The target is a predicted metal-dependent hydrolase from Hahella.

Target sequence: MTNNASAINLRTHPALDLQYQLLRSSRRKSVVIEVHRDQSVKVRAPLRVSQRDIHRLLGEKIHWIRMQQHKQALLPQPQQAPGYTADSRHYFMGAEFSLTYQSGLRTLALTEDGRICLPGRYQENPAQAEKYLNTWYRNQAQVLLEERLALWNERIAAWNVVQPTLRLRVMRRYWGSCNRKGMITLNVNLVKIPLPLMDYVVTHELCHLREMNHSPRFYALQEQLLPEWRSLRKEIRLWEQRVLP

Starting nanobody, numbered sequentially along the chain: QVQLQESGGGLVQAGGSLRLSCAASGRTSNILMMGWFRQAPGKEREFVATIRWYSGKTYYTDSVKGRFTISRDNAKNTVYLQMNSLKPDDTAVYYCAAALAINTEFYRREAYNYWGQGTQVTVSS

Predicted complex (target, then binder):
Amino acid sequence: MTNNASAINLRTHPALDLQYQLLRSSRRKSVVIEVHRDQSVKVRAPLRVSQRDIHRLLGEKIHWIRMQQHKQALLPQPQQAPGYTADSRHYFMGAEFSLTYQSGLRTLALTEDGRICLPGRYQENPAQAEKYLNTWYRNQAQVLLEERLALWNERIAAWNVVQPTLRLRVMRRYWGSCNRKGMITLNVNLVKIPLPLMDYVVTHELCHLREMNHSPRFYALQEQLLPEWRSLRKEIRLWEQRVLP
Amino acid sequence: QVQLQESGGGLVQAGGSLRLSCAASGRTSNILMMGWFRQAPGKEREFVATIRWYSGKTYYTDSVKGRFTISRDNAKNTVYLQMNSLKPDDTAVYYCAAALAINTEFYRREAYNYWGQGTQVTVSS
């Protein structure tokens, strides 16, 4: 299990493919399952209820949970997600840009005055605009994160660890992960935050090539690469609310 | 938010050398590429060279390969163009450019968001 700054209290039920947030309280007498408007699942539980018992209850209620998630998915919720209409706000490299549309433009352009200009043909089709912009983000992330990973991987040459491979994914809860074979998965949304925070995530996942658990030894490795890691960890948590769905 | 200031232009004999500098100021942490374009009288502005700011990877137009070298100085937020073996055809106003995004068509002016005012390079025969 990988732990990063974006995954506080997030749990996964392995048999059900269900992510949920666990909140424990000494004053609670029973487990409560909430399905929220964003389809997220929150479990409120007494301190003494075991993880195994929580997973059993989730299994018993999974049909109800999925039905509630489906109902929430059918509700119109345009207020909280960034839109793809003109003047919608979007981030890149830690800067906020306003979305615009320009007749005759062939490809996406950034402007010095802080706009992301999309080709005008997408203005009346928000699904196509979303796909176009997300493809652009993925292309930027591919180049930038490959370069950052290569840079930091050179710095750990003396660690004599398996050489990492990179996979990009759009993820809701995590900035990255690393498996035992050295595949590092990085969130495409990293390209929306400042470069030092990208480096924080990259170095965090590289440390997993040597230490799978978040032990004192793990943090000693991260401190060797990024002495300021504690302040970066605090800062990235603020960015989670700006750029993660 | 980013200002670019070129320097180092001038008059030089064919076969000579010049070194152009472009200092970036303002919010330079968001710059991903910096490069040089040039414009001869009556011609369109054309790509010369660019460098990816963080990796240092460089690209050149064919007519300058082997003669021009683009480099960067991180401490000064400055990009350089070392121009050797200059030819009269290199005579132009040279513009520094900076991009906020990486573009596979880095040779196009539309890939760049900020521009300097230009510096004249004149190569006499």
């Amino acid at each position: 299990m990988t732990n990063n700054a974006s995954a506080i209290n997030l749990r996964t039920h392995p048999a059900l493919d269900l992510q949920y947030q666990l909140l424990r309280s000494s004053r609670r007498k029973s487990v409560v399952i909430e399905v929220h408007r964003d389809q997220s699942v929150k479990v409120r539980a007494p301190l003494r209820v075991s993880q195994r018992d929580i997973h059993r209850l989730l299994g018993e209620k999974i049909h109800w949970i999925r039905m509630q998630q489906h109902k929430q998915a059918l509700l119109p919720q345009p207020q909280q997600a960034p839109g793809y209409t003109a003047d919608s706000r979007h981030y890149f490299m830690g800067a906020e840009f306003s979305l615009t549309y320009q007749s005759g433009l062939r490809t996406l352009a950034l402007t010095e005055d802080g706009r992301i200009c999309l080709p005008g043909r997408y203005q009346e089709n928000p699904a196509q605009a979303e796909k176009y912009l997300n493809t652009w983000y993925r292309n930027q992330a591919q180049v930038l994160l490959e370069e950052r990973l290569a840079l930091w991987n050179e710095r750990i040459a003396a660690w004599n660890v398996v050489q990492p491979t990179l996979r990009l994914r759009v993820m809701r809860r995590y900035w990255g992960s690393c498996n035992r074979k050295g595949m590092i998965t990085l969130n495409v949304n990293l390209v929306k935050i400042p470069l030092p925070l990208m480096d924080y995530v990259v170095t965090h996942e590289l440390c997993h090539l040597r230490e799978m658990n978040h032990s004192p030894r793990f943090y000693a490795l991260q401190e060797q690469l990024l002495p300021e890691w504690r302040s970066l960890r605090k800062e990235i948590r603020l960015w989670e609310q700006r750029v993660l769905p | 938010q980013v200002q670019l200031q070129e320097s180092g232009g001038g008059l030089v004999q064919a076969g000579g050398s010049l070194r152009l500098s472009c200092a970036a100021s303002g919010r330079t942490s968001n710059i991903l590429m910096m490069g040089w374009f040039r414009q001869a009288p009556g011609k369109e502005r054309e790509f010369v060279a660019t460098i990816r700011w963080y990796s240092g990877k460089t690209y050149y137009t064919d007519s300058v390969k082997g003669r021009f070298t683009i480099s960067r100085d991180n401490a000064k937020n400055t990009v350089y163009l070392q121009m050797n073996s200059l030819k009269p055809d290199d005579t132009a106003v040279y513009y520094c450019a900076a991009a906020l995004a990486i573009n596979t068509e880095f040779y196009r002016r539309e890939a760049y968001n900020y521009w300097g005012q230009g510096t004249q390079v004149t190569v006499s025969s």

All structures and effects on binding described here were computed rather than measured.

## Round 1: S55A/Y114F

The binder's S55, in CDR2, hydrogen-bonded to target E147, while Y114, in CDR3, bonded to the backbone of target E112. Mutating both was predicted to leave binding essentially unchanged. A55 and F114 kept their packing without the hydrogen bonds, suggesting that neither hydroxyl was essential. The starting nanobody remained the working design.

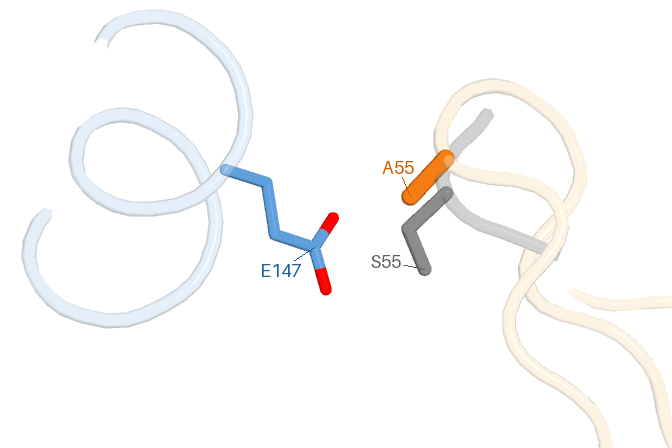
S55A beside target E147, with the old side chain gray, the new one orange and target residues blue. Each close-up shows one of several predicted models, with close polar atoms joined by dashes; the text follows the consensus of the predictions, so the two can differ.

## Round 2: S55D

Aspartate replaced the serine that bonded to target E147. This was computed to be strongly unfavorable, and it was dropped. No reliable binding mode emerged. Since alanine had been tolerated, the likely cause was repulsion between neighboring carboxylates.

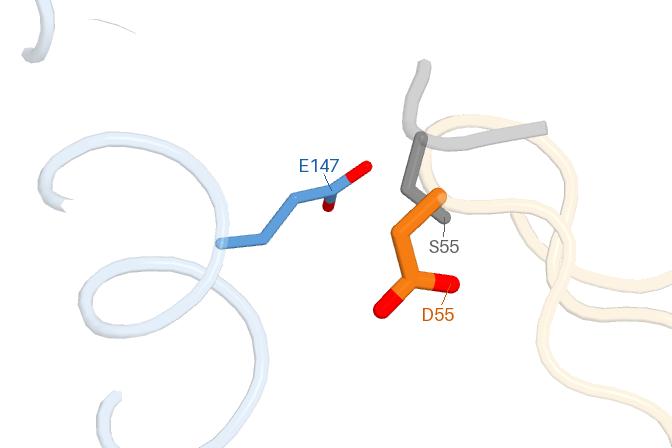
S55D with target E147.

## Round 3: A101I/Y114R

In CDR3, A101 rested on target F92 and W136, and Y114 lay against target E112. The pair was predicted to weaken binding and was not kept. I101 additionally touched target L110, and R114 formed a salt bridge with E112, so the apparent gains did not explain the result.

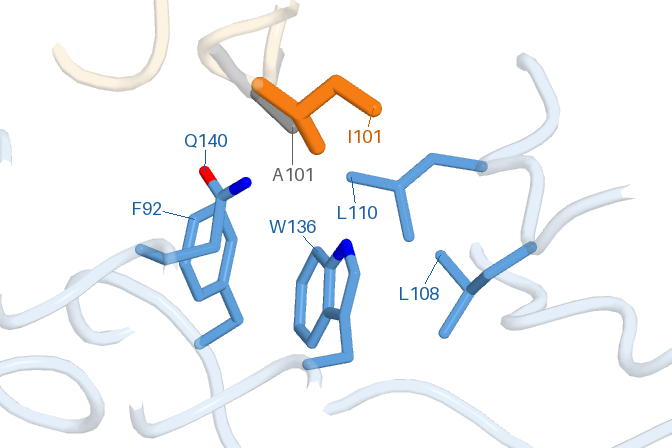
A101I among target F92, L110 and W136.

## Round 4: L32S

L32, in CDR1, sat against a hydrophobic patch of target F92, M93 and L144. Serine here was predicted to impair binding, so leucine stayed. S32 only grazed M93, probably being too short and polar to cover the patch.

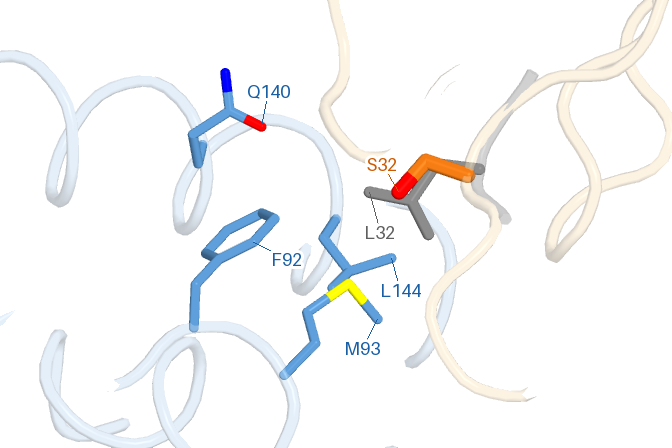
L32S near target F92, M93 and L144.

## Round 5: L32P/Y54I

This round changed the same leucine along with CDR2's Y54, which touched target L195. Predicted binding weakened sharply, and both mutations were discarded. P32 scarcely reached target L144, while I54 met target E147 and R148 instead of L195. Either loss of hydrophobic packing could have been responsible.

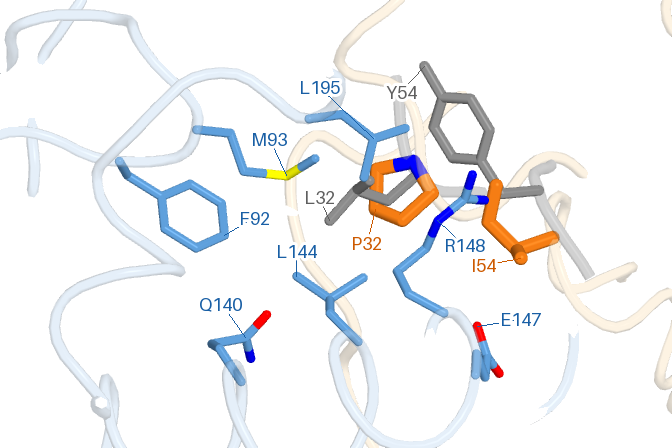
L32P/Y54I with target F92, M93, L144, E147, R148 and L195.

## Round 6: R52Y/R108H

R52, in CDR2, formed a salt bridge with target E147, whereas R108, in CDR3, lay near the similarly charged target R106. Replacing both was computed to be highly unfavorable, leaving the working design as it was. The complex could not be modelled with confidence. Losing the salt bridge may have mattered, but the two effects could not be separated.

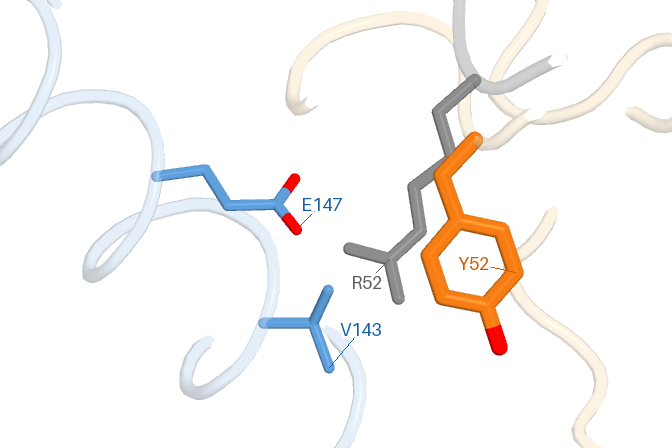
R52Y beside target V143 and E147.

## Round 7: N113K

CDR3's N113 lay against L110 on a target strand and hydrogen-bonded to its backbone. Lysine was predicted to impair binding severely and was rejected. K113 spread across target A109, L110 and T111 but lacked the bond, suggesting that a well-placed amide was worth more than wider contact.

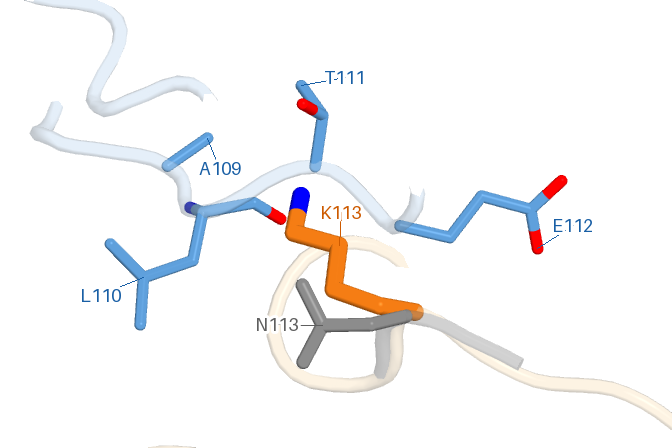
N113K alongside target A109, L110 and T111.

## Round 8: Y54F/S55N

These CDR2 neighbors contacted target L195 and E147, respectively. Their joint mutation was computed to be unfavorable and was set aside. F54 still reached L195, but N55 made no hydrogen bond to E147, and the binder's I102 lost target L144. Because A55 had also lacked that bond, the missing tyrosine hydroxyl or asparagine's bulk seemed likelier causes.

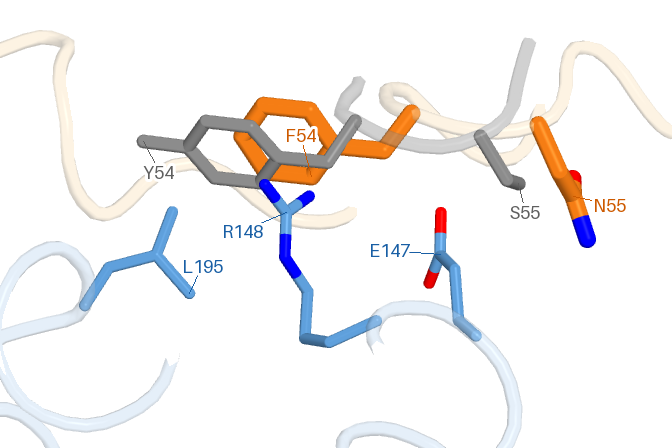
Y54F/S55N with target E147, R148 and L195.

## Round 9: L32I/R108Q

The binder's L32 covered target F92, M93 and L144, and its R108 faced target R106. Weaker binding was predicted for this pair, so it went no further. Q108 removed the like-charge pairing without finding a stable partner, and I32 retained only M93. Leucine's shape, beyond its hydrophobicity, appeared to matter.

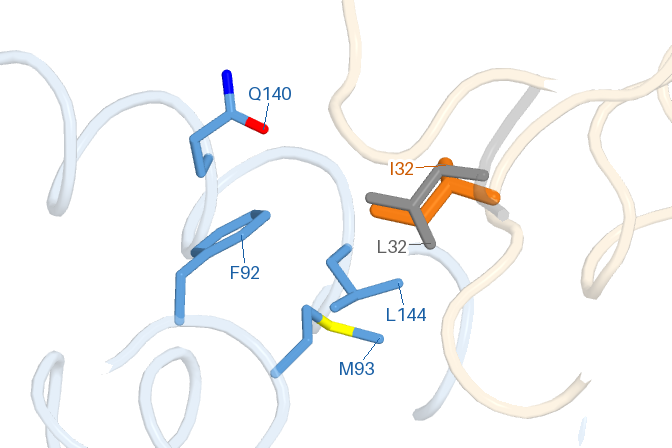
L32I near target F92, M93 and L144.

## Round 10: Y54V/A101W

In the working design, Y54 touched target L195, and A101 touched target F92 and W136. The combination was predicted to weaken binding greatly and was abandoned. V54 exchanged L195 for target E147. W101 added target A109, L110 and Q140, but the binder's L32 lost F92. Tryptophan may have crowded the site, although valine alone could have caused the decline.

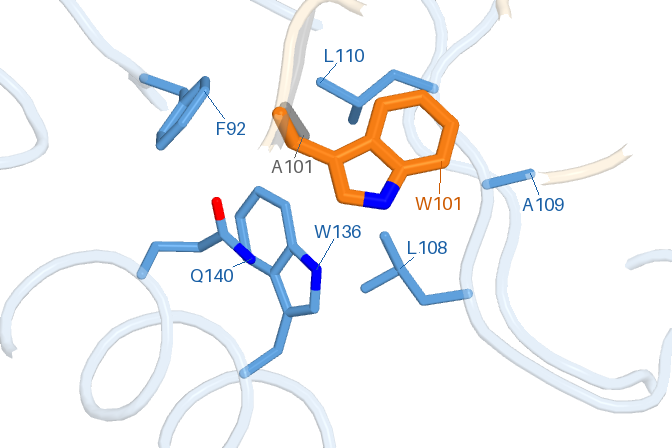
A101W among target F92, A109, L110, W136 and Q140.

## Round 11: I102Y

CDR3's I102 packed against V143 and L144 on a target helix, with a backbone hydrogen bond to target Q140. Tyrosine was predicted to improve binding and entered the working design. Y102 preserved those contacts, added packing against Q140 and hydrogen-bonded to target E147, though the binder's L32 lost L144. The ring probably covered the helix while positioning its hydroxyl by the carboxylate.

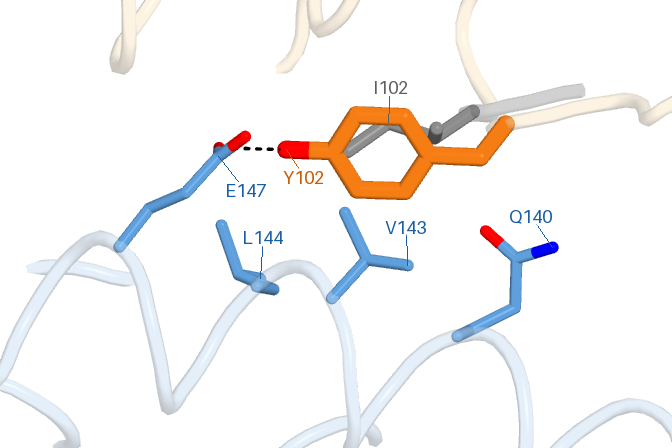
I102Y against target Q140, V143, L144 and E147.

## Round 12: A101I/Y102I

A101 now touched target F92, L110 and W136, next to Y102 on the helix. Placing isoleucine at both positions was computed to be very unfavorable, and the working design stood. I101 found no new partners. I102 gave up the E147 bond and Q140 packing, although the binder's L32 regained target L144. Undoing the previous gain likely explained part of the decline.

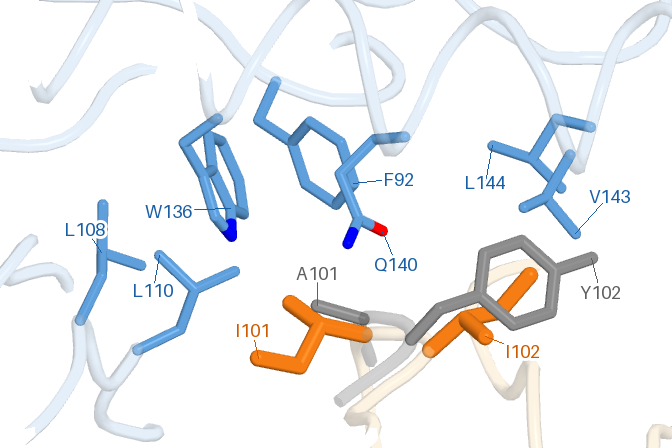
A101I/Y102I with target F92, L110, W136, Q140, V143 and L144.

## Round 13: T58A/A101Y

CDR2's T58 had no lasting contact with the target, while A101 met target F92, L110 and W136. Together, the mutations were predicted to strengthen binding, and both were carried forward. A58 also made no stable contact. Y101 added target A109, and the binder's L100 gained packing against target L110 and E112. Tyrosine plausibly fitted this aromatic site better than isoleucine or tryptophan, though its effect was not isolated.

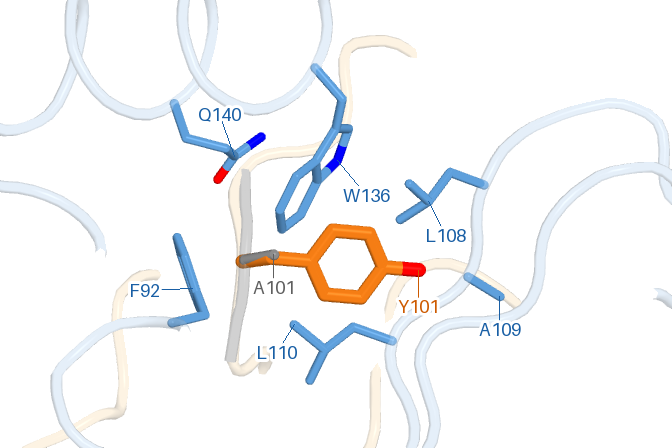
A101Y among target F92, A109, L110 and W136.

## Round 14: N103P/A111L

Neither N103 nor A111, both in CDR3, consistently touched the target. Their replacement was computed to be favorable and joined the working design. L111 reached target A109, and the binder's T104 and E105 engaged target T107. P103 made no steady contact but may have stiffened the loop. Meanwhile, the binder's Y54 lost target R148 and R52 lost its salt bridge to target E147, which was apparently dispensable here.

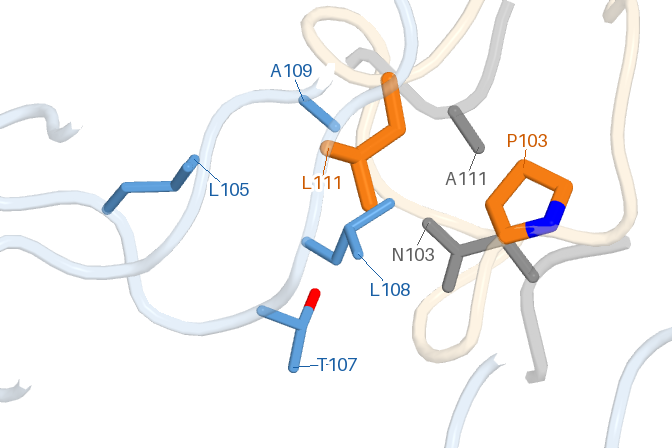
N103P/A111L near target T107 and A109.

## Round 15: L100A/Y101A

The binder's L100 lay on target L110 and E112, and Y101 on target F92, A109, L110 and W136. Trimming both to alanine was predicted to impair binding heavily, so both were retained. A100 merely brushed F92 and L110, A101 lost A109, and contacts from the binder's N30 and Y54 thinned. R52's salt bridge returned, but presumably could not offset the missing hydrophobic bulk.

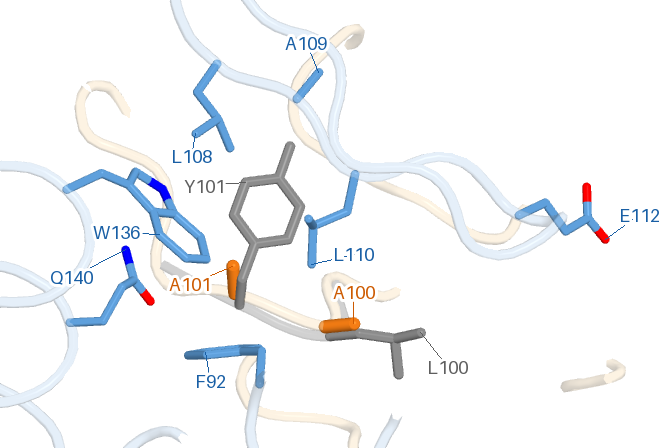
L100A/Y101A with target F92, A109, L110, E112 and W136.

## Round 16: Y101I/R108W

Y101 occupied the site by target F92 and W136, while R108 still lay near target R106. Much weaker binding was predicted, and neither mutation was adopted. W108 packed against R106 and T107 of the target, but I101 lost target A109, and the binder's L100 lost target L110 and E112. As in earlier pairings, isoleucine seemed ill-suited to position 101, though tryptophan may have shared the blame.

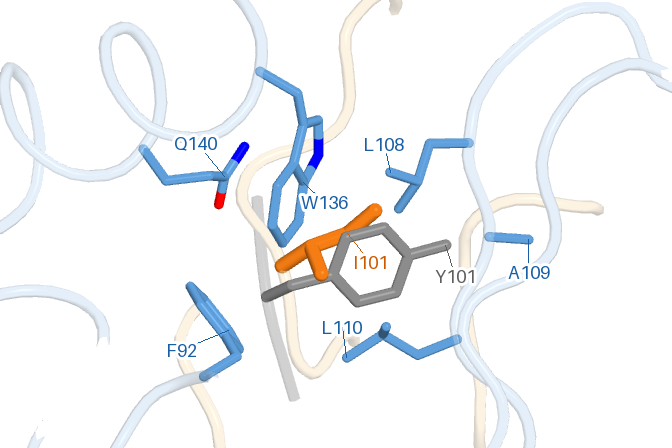
Y101I among target F92, A109, L110 and W136.

## What the predictions favor

The best design came from round 14 and carried T58A/A101Y/I102Y/N103P/A111L. Its interface was modelled confidently, and it was predicted to bind far better than the starting nanobody.

Final sequence: QVQLQESGGGLVQAGGSLRLSCAASGRTSNILMMGWFRQAPGKEREFVATIRWYSGKAYYTDSVKGRFTISRDNAKNTVYLQMNSLKPDDTAVYYCAAALYYPTEFYRRELYNYWGQGTQVTVSS

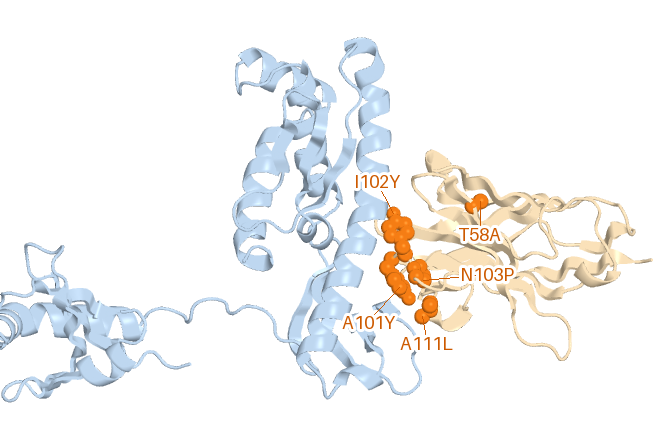
The final complex, with the target pale blue, the binder pale orange and mutated side chains as orange spheres.

The predictions favored an interface centered on CDR3. Tyrosine at binder position 102, the only gain isolated, covered target V143 and L144 and bonded to E147. Tyrosine at 101 suited target F92 and W136, while leucines at 100 and 111 covered target L110 and A109, with proline accepted at 103. Around this core, the models preferred binder L32 on target F92 and M93, Y54 on target L195, a small neutral residue at 55, and N113 bonded to the target's backbone.

They disfavored an acid facing target E147, lysine at binder position 113, and smaller or beta-branched residues at 32, 54 and 101, although much of that evidence came from paired mutations. No variant that removed the binder's R108 from beside target R106 improved predicted binding, and extra contacts alone were an unreliable guide.